Substitutions in a nanobody designed against a Herbaspirillum LprI family protein

Target, a lysozyme inhibitor LprI family protein from Herbaspirillum (possibly one domain of it): MKNSLVVLTALSIVSSLALAGNGYCDSRPSPREQQNCYQNAIESNVSLIKQNYQFLMASPKLTQQQKQQLQNDQAAWGNKVDSYCNGNLMCLYESTASRYMYLAGMASRK

Starting nanobody, numbered sequentially along the chain: QVQLVESGGGSVQAGGSLRLSCAASGVTSSINAMGWFRQAPGKQREFVAAIFTRSGSAYYADSVKGRFTITRDNAKNTMYLQMDSLKPEDTAVYYCNALVFGGYGRRYLYWGQGTQVTVSS

In silico complex, binder last:
């Protein structure tokens, strides 16, 4: 991916109300602050996605075929999330959080 | 600091069902999402399912959609994985995990010790 989701977070016009996600952002005192909190969380999730993807691509535990498969899967995920979420902050937050969990779980020693 | 304990693993015949539990303790109010992963011998750990604590939204790997159901009892801080129509390829150690939001961009991922699931043909 094109980690172009960092670019998607520039779609900062999305509604600030989110039932899903995290209690910290929901406790911010205004809708604008809640929106900024979620945008920052999305950007952080994307950064962690990039880090774990790069770690896996450098890992000796994966074969070249597995790395090619992961590369294709990452590009497909990024394109799908961009079109599916269409700037919706809750969708982006949950999608990037779940992708982070997916990659971090694969990267984990256990 | 979050501690996770899985239970409910065991052996079943193909087509059978099992229900896994994951009890969370410690600073559980900071848990954002909980999930299940599995690892078969000699294979990479793979994602199974995740559930977000506030929304209740659930996410599944394609290989388990329609057969597995993740749920959470917020009052007990316990997550469940109902596994139906089990196949031999579901045989693995199942790990629960918890995504803890540490404020402003920080993420922590806590893991349980795992529970064995064995599905015989």
């Amino acid at each position: 991916m094109k980690n172009s989701l960092v670019v998607l977070t520039a779609l900062s016009i999305v509604s600030s109300l989110a039932l899903a996600g995290n209690g910290y952002c929901d406790s911010r005192p205004s809708p604008r602050e809640q929106q900024n909190c979620y945008q920052n969380a999305i950007e952080s999730n994307v950064s962690l996605i990039k880090q774990n993807y790069q770690f896996l691509m450098a890992s000796p535990k994966l074969t070249q075929q597995q790395k090619q498969q992961l590369q294709n899967d990452q590009a497909a995920w990024g394109n799908k999330v961009d079109s599916y979420c269409n700037g919706n902050l809750m969708c982006l937050y949950e999608s990037t959080a779940s992708r982070y969990m997916y990659l971090a779980g694969m990267a984990s020693r256990k | 600091q979050v501690q996770l304990v899985e239970s409910g693993g065991g052996s079943v015949q193909a087509g059978g069902s099992l229900r896994l539990s994951c009890a969370a303790s410690g600073v559980t109010s900071s848990i954002n999402a909980m999930g299940w992963f599995r690892q078969a011998p000699g294979k990479q750990r793979e994602f199974v399912a995740a559930i977000f604590t506030r929304s209740g939204s659930a996410y599944y790997a394609d290989s388990v959609k329609g057969r597995f159901t993740i749920t959470r009892d917020n009052a007990k801080n316990t997550m469940y994985l109902q596994m139906d129509s089990l196949k031999p390829e579901d045989t693995a150690v199942y790990y629960c995990n918890a995504l803890v939001f540490g404020g402003y961009g920080r993420r922590y991922l806590y893991w349980g010790q795992g529970t064995q699931v064995t599905v015989s043909s």

All structures and binding effects described here are computed predictions, and none has been measured.

1. The S55G mutant comes out behind the starting design in the prediction. S55, in CDR2, hydrogen bonds to target E94, and glycine has no hydroxyl to offer that carboxylate. The mutant cannot be placed reliably on the target, so the lost bond is only a likely cause.

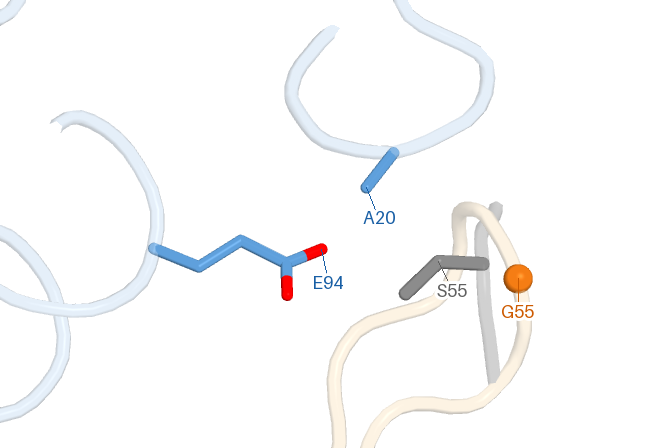
S55G laid onto the earlier pose near target A20 and E94, with the old side chain gray, the new one orange and target residues blue. Here and below, any dashes link polar atoms that lie close in one sampled model; the text follows the consensus of the predictions, so the two can differ.

2. With R107K, predicted binding is stronger than for the starting design. In CDR3, R107 hydrogen bonds to target N45 and the backbone of A41, and rests against L48 and Y100. Lysine keeps all but the backbone bond. The contacts do not explain the gain, though a slimmer polar tip may fit more easily. This mutant becomes the current lead.

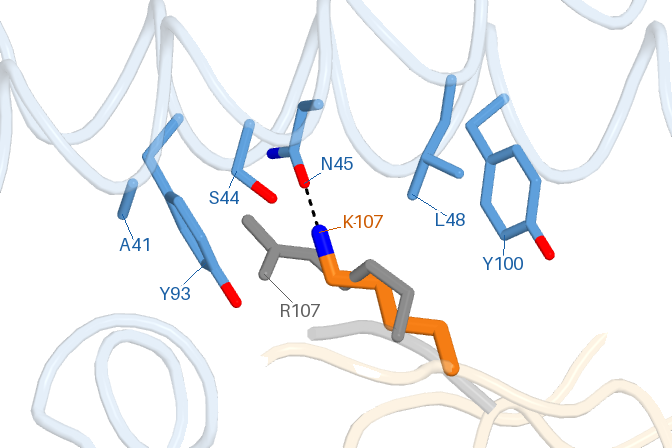
R107K beside target A41, N45, L48 and Y100.

3. L109Y falls far behind the current lead in the prediction. L109, in CDR3, lies against target M101 and A104, a nonpolar patch suited to an aliphatic side chain. No dependable pose emerges with tyrosine, whose ring and hydroxyl may be too bulky for the space.

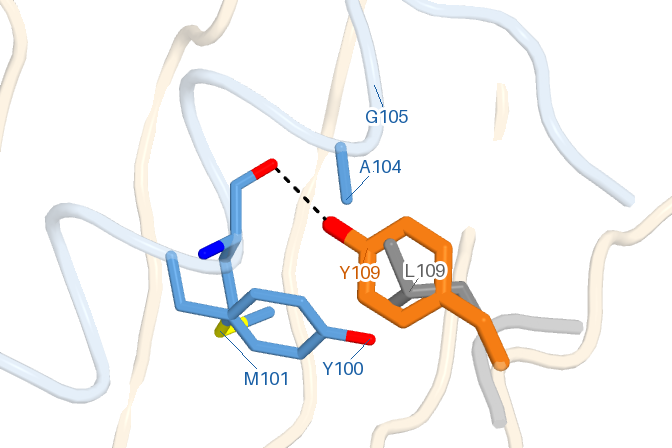
L109Y beside target Y100, M101 and A104.

4. Predicted binding is much weaker with I31L. I31, in CDR1, only grazes target N22, and the mutant's placement is uncertain. So faint a contact does not account for the loss; isoleucine's branching may instead help shape the loop.

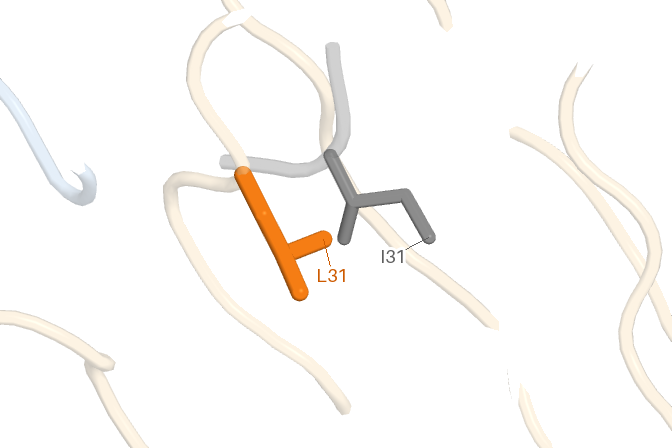
I31L, with no target residue close enough to be drawn.

5. Together, F52I and Y59A come out far behind in the prediction. Within CDR2, the F52 ring covers target E94 and A97, while Y59 both touches E94 and hydrogen bonds to it. The substitutions remove both rings and the hydroxyl, plausibly stripping support from around E94. The resulting pose is unreliable, and neither change can be blamed alone.

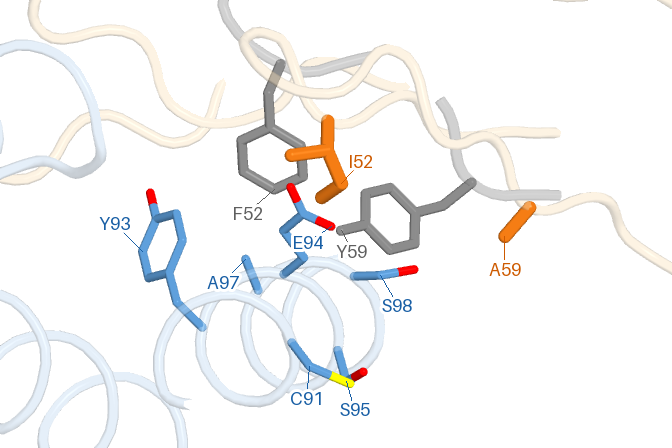
F52I and Y59A near target E94, A97 and S98.

6. For T53S, predicted binding is weaker. T53, in CDR2, makes only glancing contact with target N22. Serine keeps the hydroxyl but lacks the methyl group, which may help steady the loop. The mutant has no well-defined pose to test that idea.

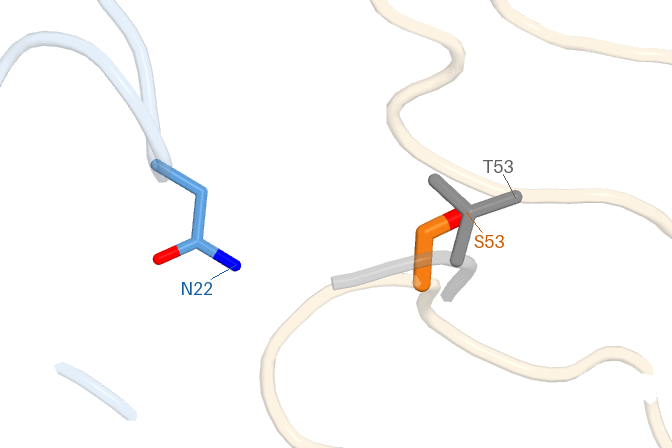
T53S beside target N22.

7. The mutant carrying F52Y and G105S has much weaker predicted binding, and its position on the target is unresolved. Tyrosine adds a hydroxyl to the ring that sits on target E94 and A97. Serine restricts CDR3 at a glycine that just brushes target A18 and S44. Crowding or altered loop shape could be responsible, but the two effects are not separated.

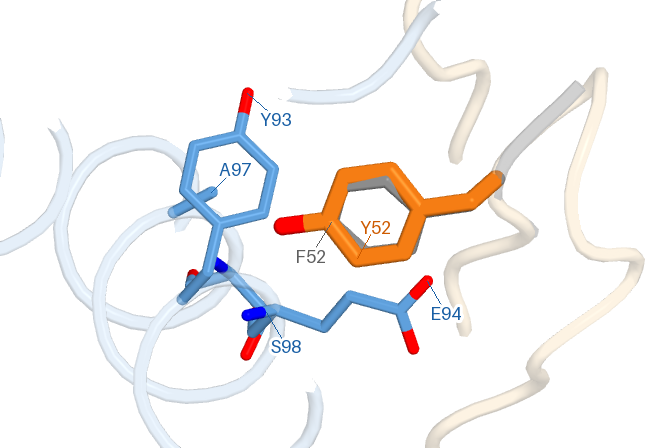
F52Y laid onto the earlier pose near target Y93, E94, A97 and S98.

8. F101A comes out well behind the current lead in the prediction. Here the binder's F101, in CDR3, leans on target A18 and L19. Alanine removes most of that nonpolar surface and may leave too little to support the loop, although no trustworthy pose is available to show it.

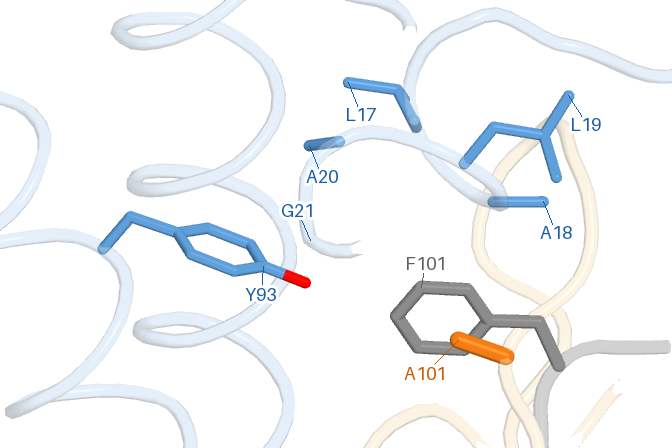
F101A laid onto the earlier pose near target A18, L19 and Y93.

9. Combining I31V and L99I makes predicted binding much weaker. I31 hardly reaches target N22, whereas L99, in CDR3, nestles against target Y100 and M101. Valine shortens the first side chain, and isoleucine moves the branch of the second toward the backbone. With no settled pose, and position 31 already sensitive in mutant 4, the loss cannot be assigned to L99I.

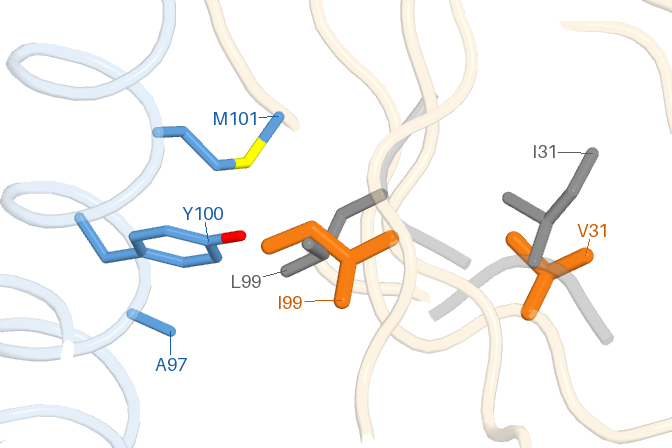
L99I, from the mutant also carrying I31V, beside target A97, Y100 and M101.

10. N32D comes out ahead in the prediction. N32, in CDR1, hydrogen bonds to target Y93; aspartate keeps that bond and also contacts and hydrogen bonds to target N22. A carboxylate is a good acceptor for these donors, which may explain the gain. Elsewhere, framework Q44 bonds to the backbone of target M106, and binder R54 and F101 gain contact with target D26 and C25, respectively, while Y59 loses its packing against E94. The current lead now carries R107K and N32D.

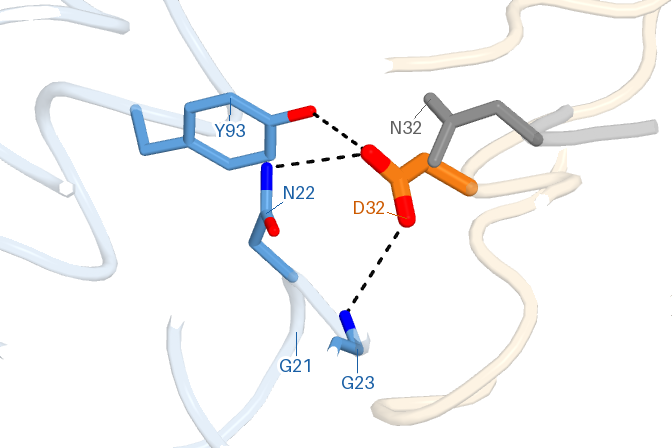
N32D among target G21, N22, G23 and Y93.

11. With L99W and G103M, both in CDR3, predicted binding is much weaker. Tryptophan keeps leucine's contacts with target Y100 and M101, reaches A97 and hydrogen bonds to Y93. Methionine, like glycine, only skims target Y24. However, the pose shifts: binder F101 meets target Y93, Q44 lets go of target M106, and the backbone of binder G105 loses its bond to target S44. Added bulk at either position may displace the binder, outweighing the local gains.

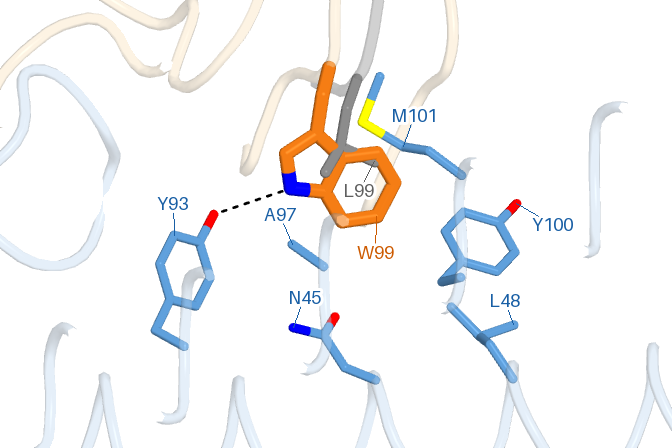
L99W near target Y93, A97, Y100 and M101.

12. The pair D32N and S57R lands far behind in the prediction. Asparagine still touches target N22 but lacks aspartate's hydrogen bonds to N22 and Y93. In CDR2, arginine replaces serine's hydrogen bond to target E94 with a salt bridge. Binder Q44 and F101 also lose packing against target M106 and C25, respectively. Mutant 10 suggests that giving up D32 contributes, while the effect of S57R alone is unknown.

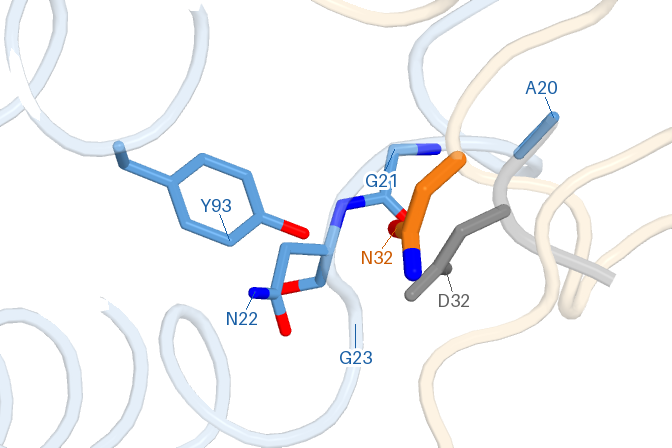
D32N near target N22, G23 and Y93.

13. G103P leaves predicted binding about the same. Proline settles against target Y24, which glycine scarcely touches, while binder L109 loses contact with target Y100. These changes may offset each other, and CDR3 appears to tolerate a rigid residue here. The current lead is kept.

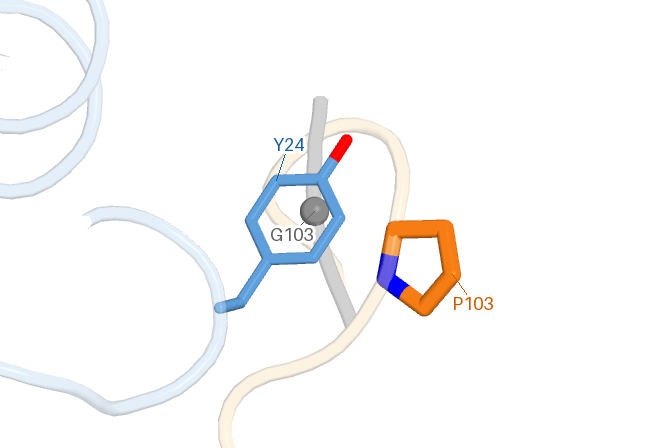
G103P beside target Y24.

14. F101P comes out behind in the prediction. In the current lead, the binder's F101 ring spreads across target N22, Y24, C25, C37 and A41, whereas proline retains only a faint touch on N22. Lost packing may contribute, as may the constraint proline places on the CDR3 backbone.

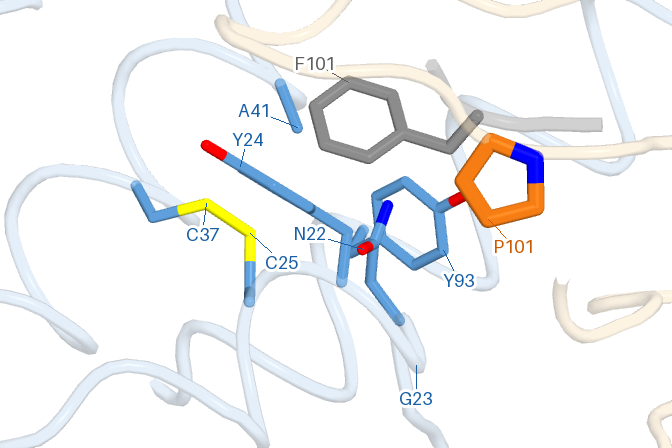
F101P near target N22, Y24, C25, C37 and A41.

15. Predicted binding is essentially unchanged by K107E. Lysine hydrogen bonds to target S44, N45 and the A41 backbone and lies against N45 and L48. Glutamate instead touches and hydrogen bonds to target Y93. Binder S55 and L99 gain contact with target A20 and A97, while Q44 and F101 lose packing against target M106 and A41. Positive charge thus seems dispensable if a flexible polar side chain finds another partner. The current lead keeps K107.

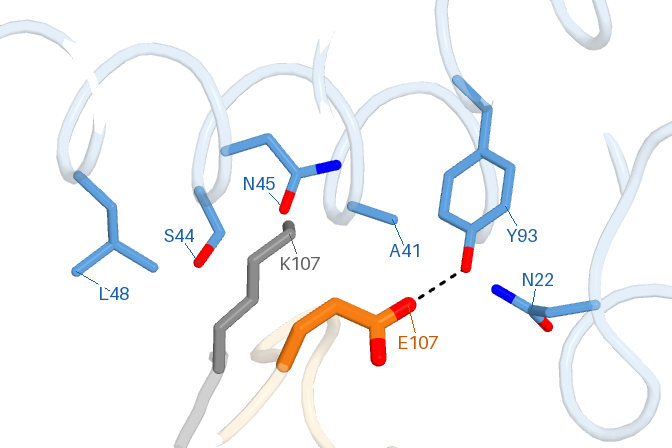
K107E near target S44, N45, L48 and Y93.

16. F101V with G105D comes out ahead in the prediction. Valine gives up the ring's broad packing and only brushes target N22, Y24 and Y93. Aspartate stays marginally near target S44 without glycine's backbone bond to it, and Q44 loses packing against target M106. Meanwhile, binder Y104 comes to rest on target N40 and A41. A rearranged CDR3 may explain the gain, but neither substitution can be credited alone. Both pass into the current lead.

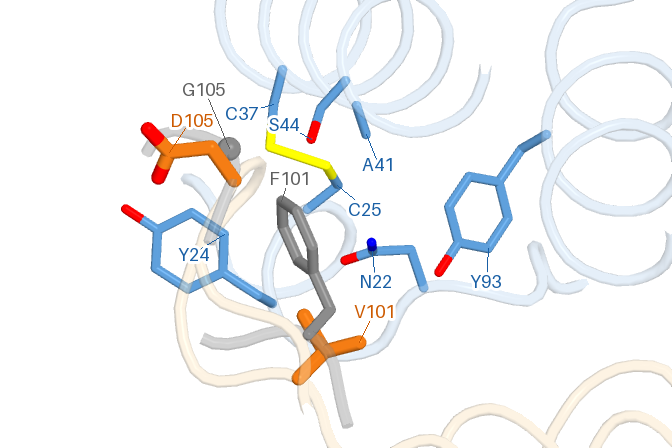
F101V and G105D near target N22, Y24, A41, S44 and Y93.

17. Y104G makes predicted binding much weaker. The binder's Y104 ring covers target N40 and A41, while glycine leaves only a slight contact with target Y24. Binder D32 also loses a hydrogen bond to the backbone of target G23. The ring probably anchors CDR3 on the helix, and glycine may loosen the loop as well.

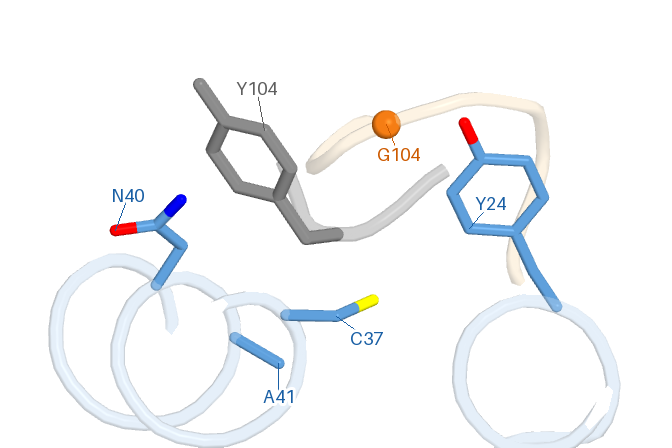
Y104G near target Y24, N40 and A41.

18. K107F trails the current lead by a wide margin in the prediction. Lysine hydrogen bonds to target S44 and N45 and touches L48. Phenylalanine lies against all of these and A41, but its ring cannot form those bonds. Although the backbone of binder Y104 gains a bond to S44, covering polar groups with a nonpolar ring appears costly.

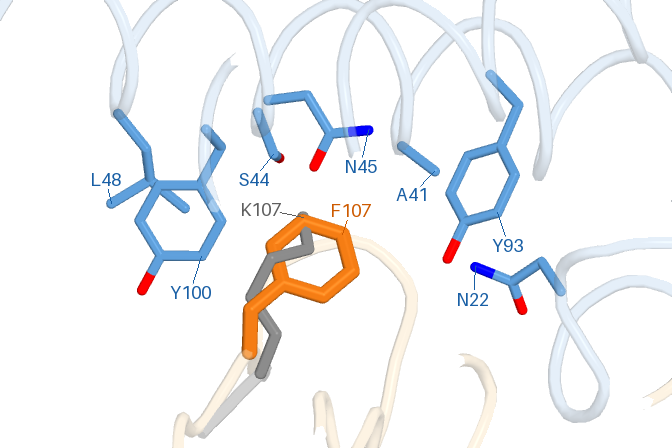
K107F beside target A41, S44, N45 and L48.

19. L109I comes out about level in the prediction. Leucine contacts target Y100 and M101; isoleucine keeps only Y100, while binder K107 gains packing against target N45. An aliphatic side chain of the same size seems acceptable where tyrosine was not. The current lead retains L109.

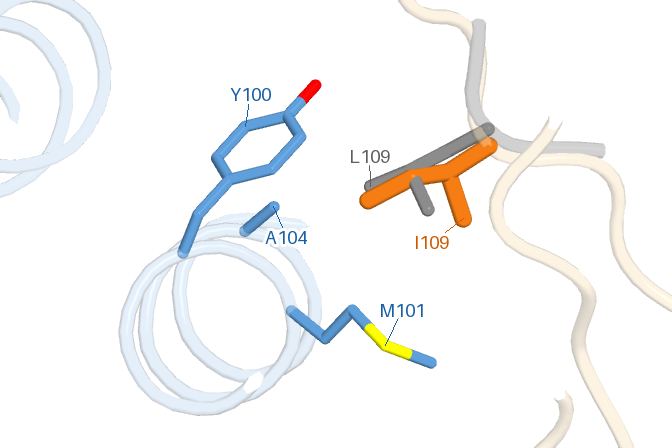
L109I beside target Y100, M101 and A104.

The best design overall is mutant 16, which carries N32D, F101V, G105D and R107K. Its predicted binding is much stronger than that of the starting design, and its interface is modelled with moderate confidence.

Final sequence: QVQLVESGGGSVQAGGSLRLSCAASGVTSSIDAMGWFRQAPGKQREFVAAIFTRSGSAYYADSVKGRFTITRDNAKNTMYLQMDSLKPEDTAVYYCNALVVGGYDRKYLYWGQGTQVTVSS

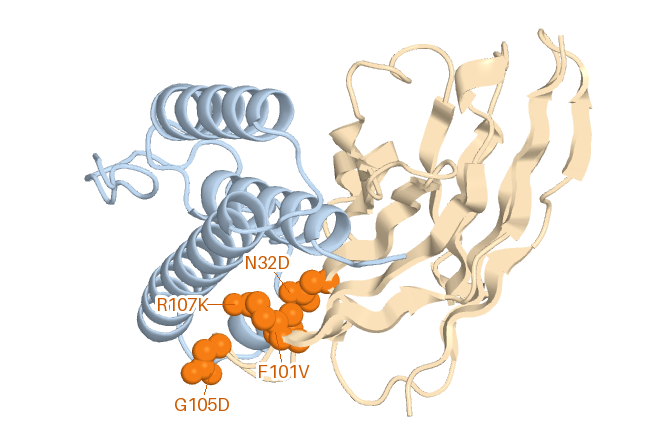
The final complex, with the target pale blue, the binder pale orange and side chains that differ from the start as orange spheres.

Against this target, the predictions favor nonpolar packing on the helix running from Y93 to M106, bordered by hydrogen bonds. Binder F52 covers target E94, A97 and S98, while the hydroxyls of S55, S57 and Y59 bond to E94. Medium-sized aliphatic side chains suit target Y100 and M101: leucine at binder position 99, and leucine or isoleucine at 109. Binder A33 and framework F37, Q44, F47 and W111 also meet this helix, and R54 forms a salt bridge with target D26, though none of these was varied.

Around that core, the predictions favor aspartate at binder position 32, facing target N22, G23 and Y93, and tyrosine at 104, over target N40 and A41. Position 107 suits a flexible polar residue, either lysine toward target S44 and N45 or glutamate toward Y93. Binder V101 and D105 are supported only as a pair.

The predictions argue against tyrosine at 109, phenylalanine at 107, alanine or proline at 101, and glycine at 55 or 104. They also favor keeping I31 and T53, which barely meet the target, and leaving F52 and L99 in place, although those two were changed only alongside other substitutions.